Side-chain replacements in a minibinder for a DUF4160 protein

The target is a DUF4160 domain-containing protein from Cytophagaceae.

Target sequence: MPTIFRKQGWRVFFYSNEGNEQMHIHAIKGETEVKYWISQKLNMISYANSFNLKPMQQREIEELLIEQLPRIIKTWNNYFNFYQ

Starting minibinder: NEKKPSKKEKARLKEIEAGIEKLKKKPLKKAKSGKERKRMEKEKNYVLMFLRNAAIQARLSKSKKERKEYLELMESLLKLGEPKDIYKAIMAQ

Here is the predicted structure of the unmutated complex.
């Protein structure tokens, strides 16, 4: 499970076996889990699903993901495009 | 420092974020069918996603010109009121 970054108690990563899926990330903090779809074309994130995600946590993770969006896109593309 | 939002720009963002929250809480109009209800839900969810992404990008932008463009876009979209009208305006770009 390649980690893209850790910040504010969040670990943001993807599964190494999901490279054929639409670009996405998983984020975990304690018992909270969330998945977001990433659109490189639109430079946007889109909520997919979660477990135990509170509204304040959702605002927090969305801000982190958009702030780190270039890094997320680069890390995903480097991992799956280089090793495919 | 133009690389950070000014106090005036922060106040505009606060108003925009309140407008997004009001739009989120506004109940959908009565649908004629389950298919129409699903379409209305998709349009509203897309509009909220678009506005939320734009607001965060405006807050983080280091360009005053870019922040101004995001602020004006969000303000003009929110003035349309209804999710279907906002959706159409986003798609027309």
């Amino acid at each position: 499970m390649p980690t893209i970054f850790r910040k504010q108690g969040w670990r943001v990563f993807f599964y190494s076996n999901e490279g054929n899926e639409q670009m996405h990330i998983h984020a975990i903090k304690g018992e909270t889990e969330v998945k977001y779809w990433i659109s490189q074309k639109l430079n946007m994130i889109s909520y997919a699903n979660s477990f135990n995600l509170k509204p304040m946590q959702q605002r927090e993770i969305e801000e982190l993901l958009i702030e780190q969006l270039p890094r997320i896109i680069k890390t995903w593309n480097n991992y799956f495009n280089f090793y495919q | 420092n133009e690389k950070k939002p000014s106090k005036k720009e922060k106040a505009r963002l606060k108003e925009i974020e309140a407008g997004i929250e009001k739009l989120k809480k506004k109940p959908l109009k009565k649908a004629k069918s389950g298919k129409e209800r699903k379409r209305m839900e998709k349009e509203k969810n897309y509009v909220l996603m678009f506005l939320r992404n734009a607001a965060i990008q405006a807050r983080l932008s280091k360009s005053k010109k870019e922040r101004k463009e995001y602020l004006e876009l969000m303000e003009s979209l929110l003035k349309l009121g209804e999710p279907k009208d906002i959706y159409k305006a986003i798609m027309a770009q």

All structures and binding outcomes here are computed predictions, not laboratory measurements.

The first step puts glutamine in place of the binder's Glu21 and lysine in place of Leu60, and the result underperforms the starting design in silico. Glu21, on the first helix, has no lasting target contact, while Leu60, on the second, rests against target Glu67. Lysine might seem a natural partner for that glutamate, but the variant cannot be placed reliably on the target, and neither replacement can be blamed alone.

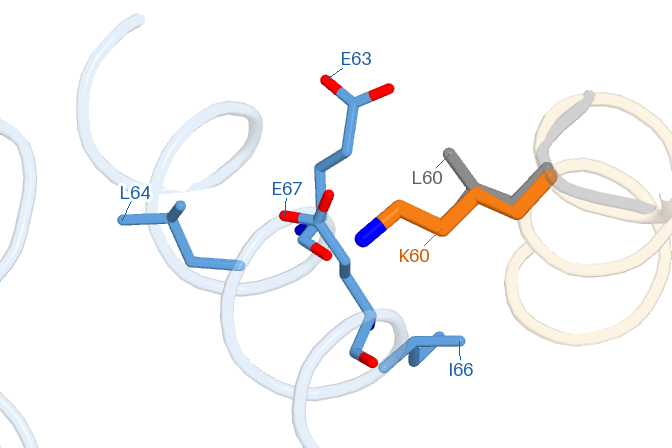
Lysine in place of Leu60, overlaid on the earlier pose, with the old side chain gray, the new one orange and target Glu63, Leu64, Ile66 and Glu67 blue. Dashes in these pictures mark polar contacts in a single prediction; the text follows the consensus of the predictions, so the two can differ.

With phenylalanine in place of Ile56 and asparagine in place of Gln57, the binder underperforms the starting design in silico. Ile56 nestles among target Glu62, Glu63 and Ile66, while Gln57 touches that isoleucine and hydrogen-bonds to the backbone of target Asn43. The variant's pose is uncertain. The ring may be too bulky, though the shorter amide could also matter.

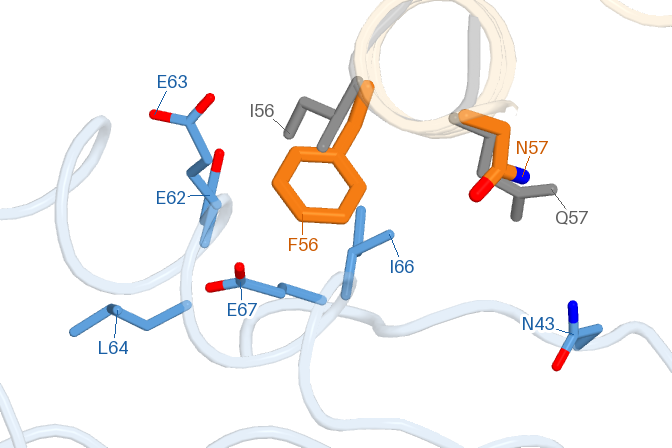
Phenylalanine and asparagine in place of Ile56 and Gln57, overlaid on the earlier pose near target Asn43, Glu62, Glu63 and Ile66.

Next come glutamine in place of Arg52 and arginine in place of Leu60, a pair that also underperforms in silico. It gives up a salt bridge to target Glu62 and the leucine beside target Glu67, and no dependable binding mode emerges. Moving the positive charge along the helix apparently does not compensate.

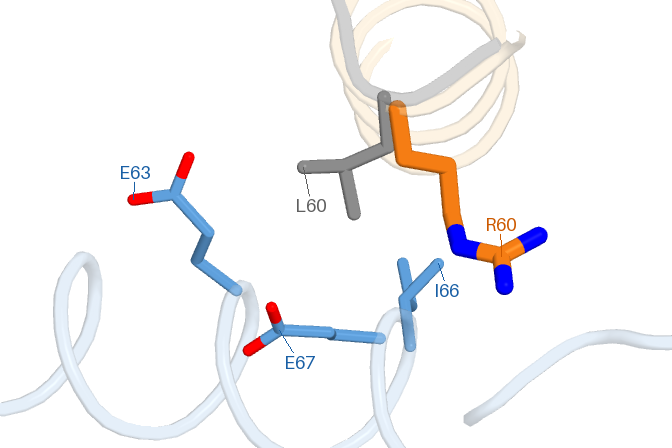
Arginine in place of Leu60, overlaid on the earlier pose near target Glu63, Ile66 and Glu67.

Lysine in place of Met49, with glutamate in place of the binder's Arg59, underperforms the starting design in silico. Met49 lies across the target strand at Met44, Ile45 and Ser46, and binder Arg59 forms a salt bridge with target Glu63. The new contacts are unclear, but a charge against the strand or repulsion between glutamates could each be costly.

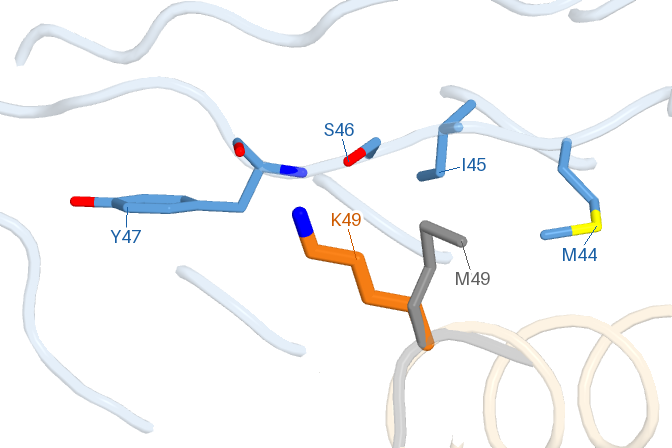
Lysine in place of Met49, overlaid on the earlier pose near target Met44, Ile45, Ser46 and Tyr47.

A single replacement, tyrosine in place of Arg52, underperforms in silico as well. The neutral ring cannot keep the salt bridge to target Glu62, and the binder's placement becomes uncertain.

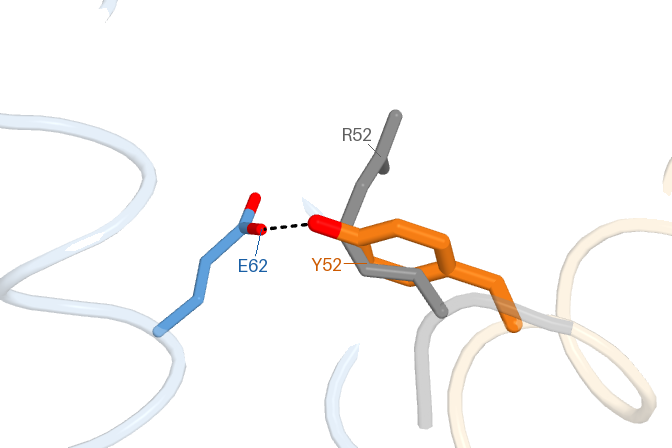
Tyrosine in place of Arg52, with target Glu62.

Leucine in place of Arg52 likewise underperforms the starting design in silico. It offers target Glu62 neither charge nor a hydrogen bond, and again no reliable complex is predicted. Together with the tyrosine result, this suggests that the position needs a polar partner suitably shaped for the glutamate.

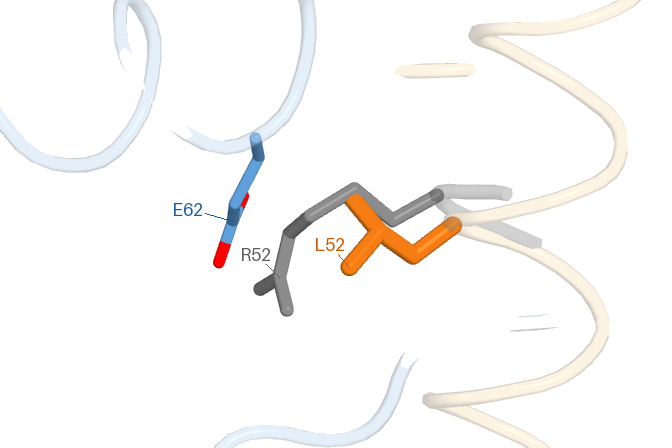
Leucine in place of Arg52, with target Glu62.

With valine in place of Gln57, the binder outperforms the starting design in silico and becomes the best design so far. The hydrogen bond to target Asn43 is gone, and valine only grazes target Ile66. Binder Leu60 now reaches target Glu63 and Ile66, while binder Met49 loses touch with target Ile45, and binder Asn53 with target Ile66. The compact, nonpolar side chain may let the helix settle differently.

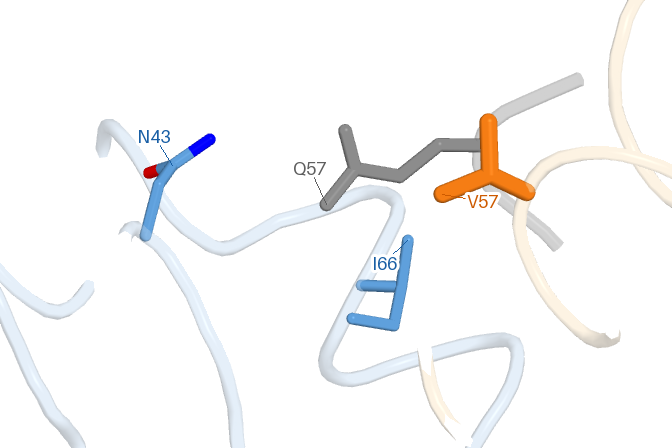
Valine in place of Gln57, with target Asn43 and Ile66.

Building on Val57, the next step puts tyrosine in place of Met49 and underperforms by a wide margin in silico. Methionine touches target Met44 and Ser46, whereas the tyrosine variant has no trustworthy pose. Since the pair containing Lys49 also fared poorly, this strand may prefer a side chain that is both flexible and nonpolar.

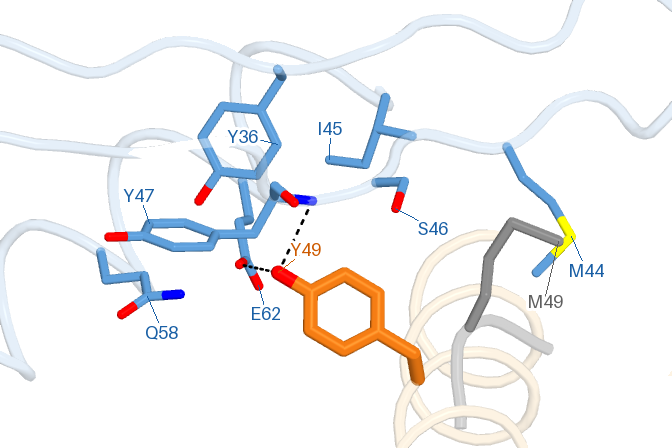
Tyrosine in place of Met49, with target residues including Met44, Ile45 and Ser46.

Lysine in place of Tyr70, on the binder's third helix, outperforms the best design so far in silico and is kept. Neither side chain makes a sustained target contact. A salt bridge appears elsewhere, between binder Glu17 and target Arg59, but local contacts do not explain the gain.

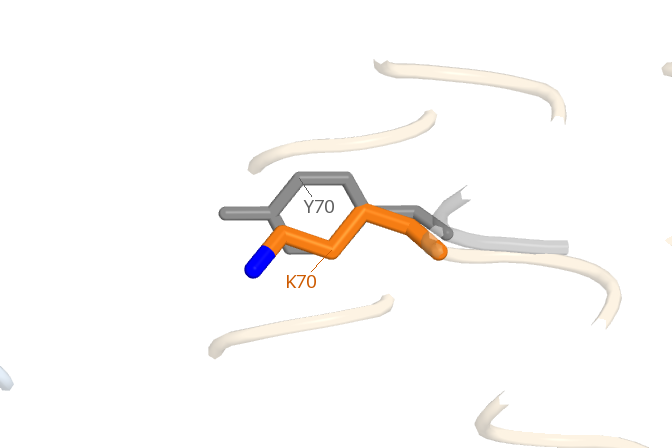
Lysine in place of Tyr70, with no target residue near enough to draw.

Putting lysine in place of Ile56 makes the binder underperform badly in silico. Isoleucine fits against target Glu62, Glu63 and Ile66, while lysine leaves the pose in doubt. Despite the nearby acids, this spot probably suits a compact nonpolar group that meets their carbon chains and the target isoleucine.

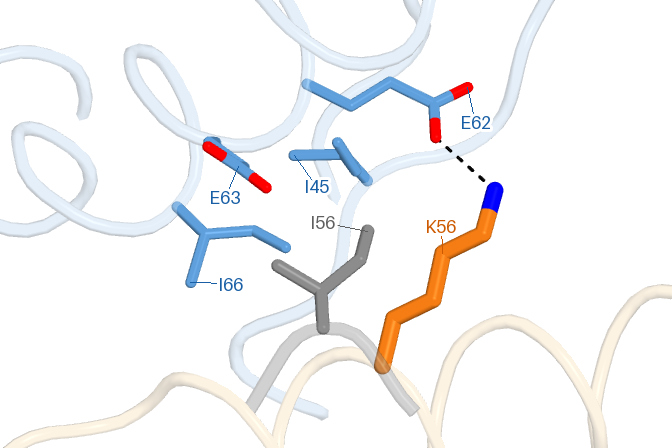
Lysine in place of Ile56, with target Ile45, Glu62, Glu63 and Ile66.

With alanine in place of Phe50, the design carrying Val57 and Lys70 underperforms heavily in silico. The ring leans on target Met44, which alanine hardly reaches, and binder Leu60 also slips away from target Ile66. Covering this methionine with a large side chain seems to help seat the whole helix.

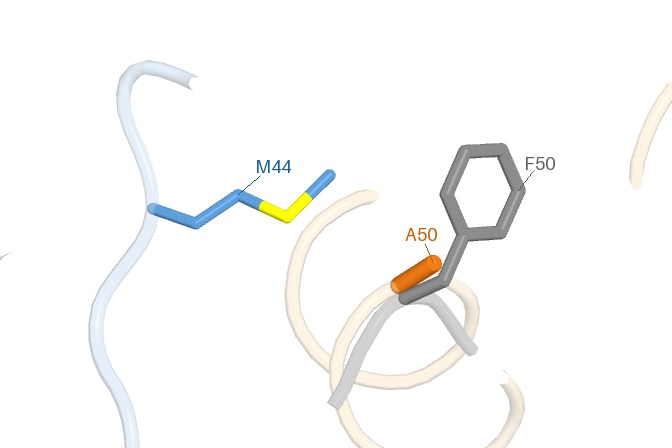
Alanine in place of Phe50, with target Met44.

The following step combines phenylalanine in place of Tyr46 with tyrosine in place of Phe50, and it outperforms the best design so far in silico. Both are carried forward. Each ring keeps its partner, target Leu42 for position 46 and target Met44 for position 50. Target Arg59 loses its salt bridge with binder Glu17 and meets the binder's own Arg59. These contacts offer no clear reason for the gain.

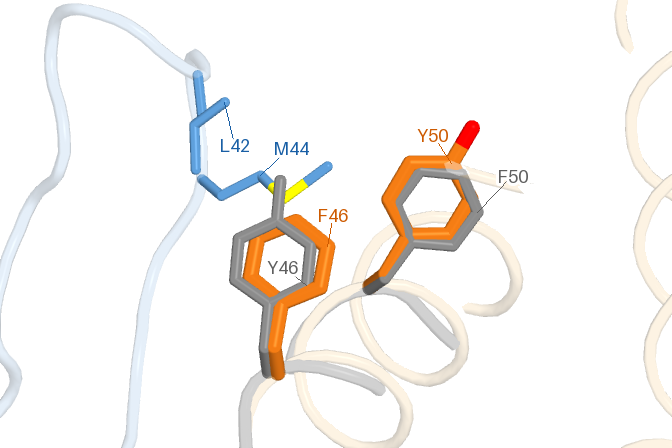
Phenylalanine in place of Tyr46 and tyrosine in place of Phe50, with target Leu42 and Met44.

Phenylalanine in place of Tyr50, with Phe46 retained, underperforms in silico. Either ring rests on target Met44. Binder Met49 picks up contact with that methionine, while binder Leu60 parts from target Glu67. This reversal isolates a benefit from the tyrosine hydroxyl in this design, though no hydrogen bond to the target accounts for it. Tyr50 stays.

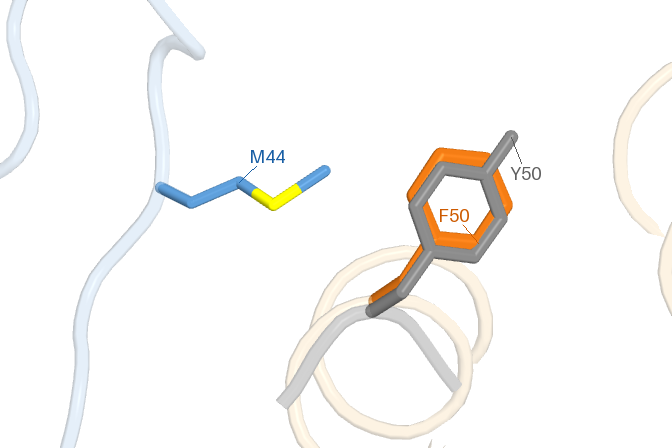
Phenylalanine in place of Tyr50, with target Met44.

Histidine in place of Arg52, together with threonine in place of Ala54, outperforms the best design so far in silico, and both are kept. By this stage Arg52 has no persistent target contact, whereas histidine touches and hydrogen-bonds to target Glu62. Threonine just brushes target Met44, where alanine has no regular partner. Binder Met49 also meets that methionine, while binder Ile56 and Leu60 lose target Glu62 and Glu67, respectively. The new hydrogen bond plausibly helps, but the two replacements are not tested separately.

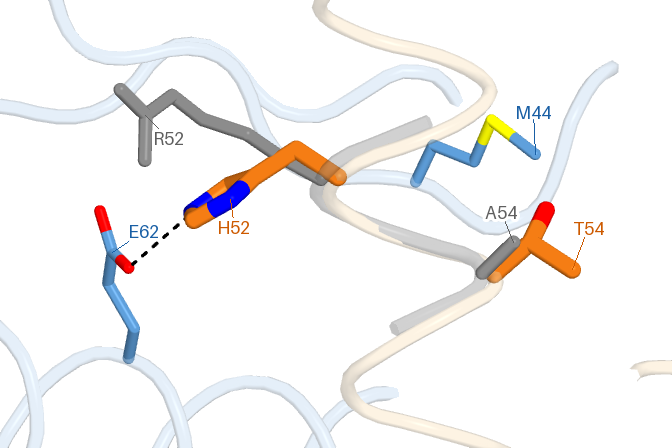
Histidine in place of Arg52 and threonine in place of Ala54, with target Met44 and Glu62.

With tyrosine in place of His52 and phenylalanine in place of binder Arg59, the design underperforms severely in silico. The pair removes a positive charge close to target Arg59, but also the histidine bonded to target Glu62, and yields no credible pose. Tyrosine's earlier result at position 52 suggests a poor fit there, though phenylalanine may contribute.

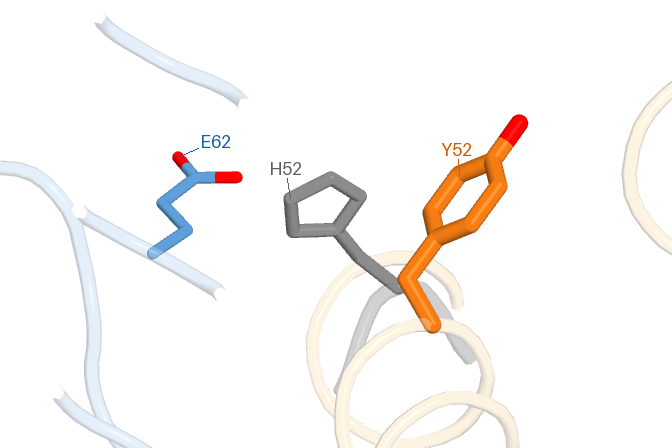
Tyrosine in place of His52, with target Glu62.

Proline in place of Phe46 and alanine in place of Leu60 together underperform greatly in silico. Position 46 loses target Leu42, and position 60 keeps target Glu63 but no longer reaches target Ile66, although binder Ile56 regains target Glu62. Losing nonpolar contact at both ends of the interface is a likely cause, and proline may also disturb the helix.

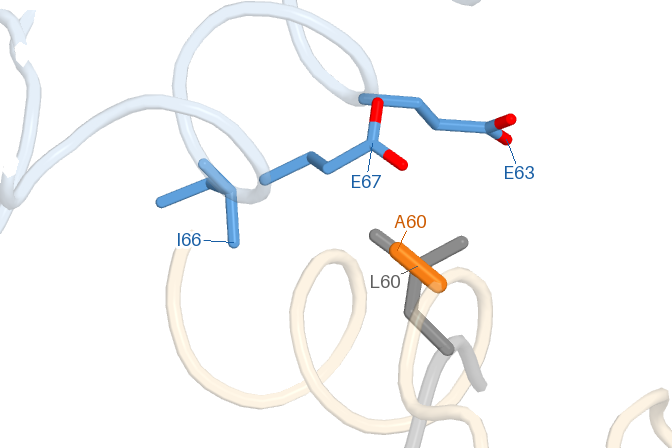
Alanine in place of Leu60, with target Glu63, Ile66 and Glu67.

The best design overall carries Phe46, Tyr50, His52, Thr54, Val57 and Lys70. It outperforms the starting design by a wide margin in silico, and its interface is predicted with confidence.

Final minibinder: NEKKPSKKEKARLKEIEAGIEKLKKKPLKKAKSGKERKRMEKEKNFVLMYLHNTAIVARLSKSKKERKEKLELMESLLKLGEPKDIYKAIMAQ

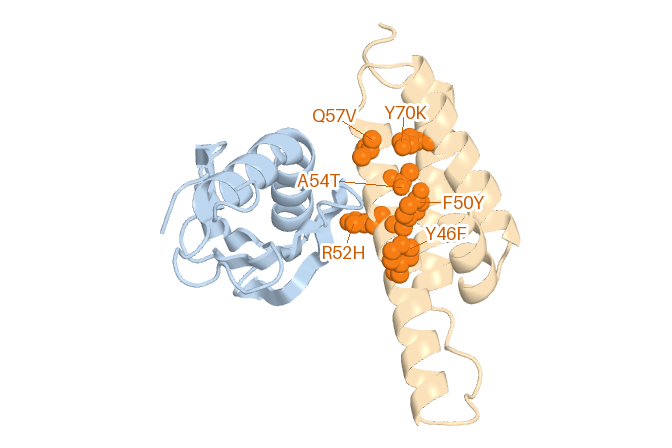
The final complex, with the target pale blue, the binder pale orange and side chains that differ from the start as orange spheres.

The predictions favor a binder helix that covers target Leu42, Met44 and Ile66 with largely nonpolar side chains. On the binder, that means aromatic rings at 46 and 50, preferably tyrosine at 50, a flexible methionine at 49, and the aliphatic Ile56 and Leu60. Polar contacts come from binder Asn53, never varied here, which hydrogen-bonds to the backbone of target Ile45, and binder His52, which pairs with target Glu62 and is favored together with Thr54. Valine at 57 and lysine at 70 help despite making little or no direct contact.

The predictions disfavor tyrosine at binder position 49, alanine at 50, tyrosine or leucine at 52, and lysine at 56. Positive charges at 60, and proline at 46 with alanine at 60, also fare poorly, though only paired replacements test them. The glutamates on the target helix appear to be no reason to trade the binder's nonpolar contacts for positive charge.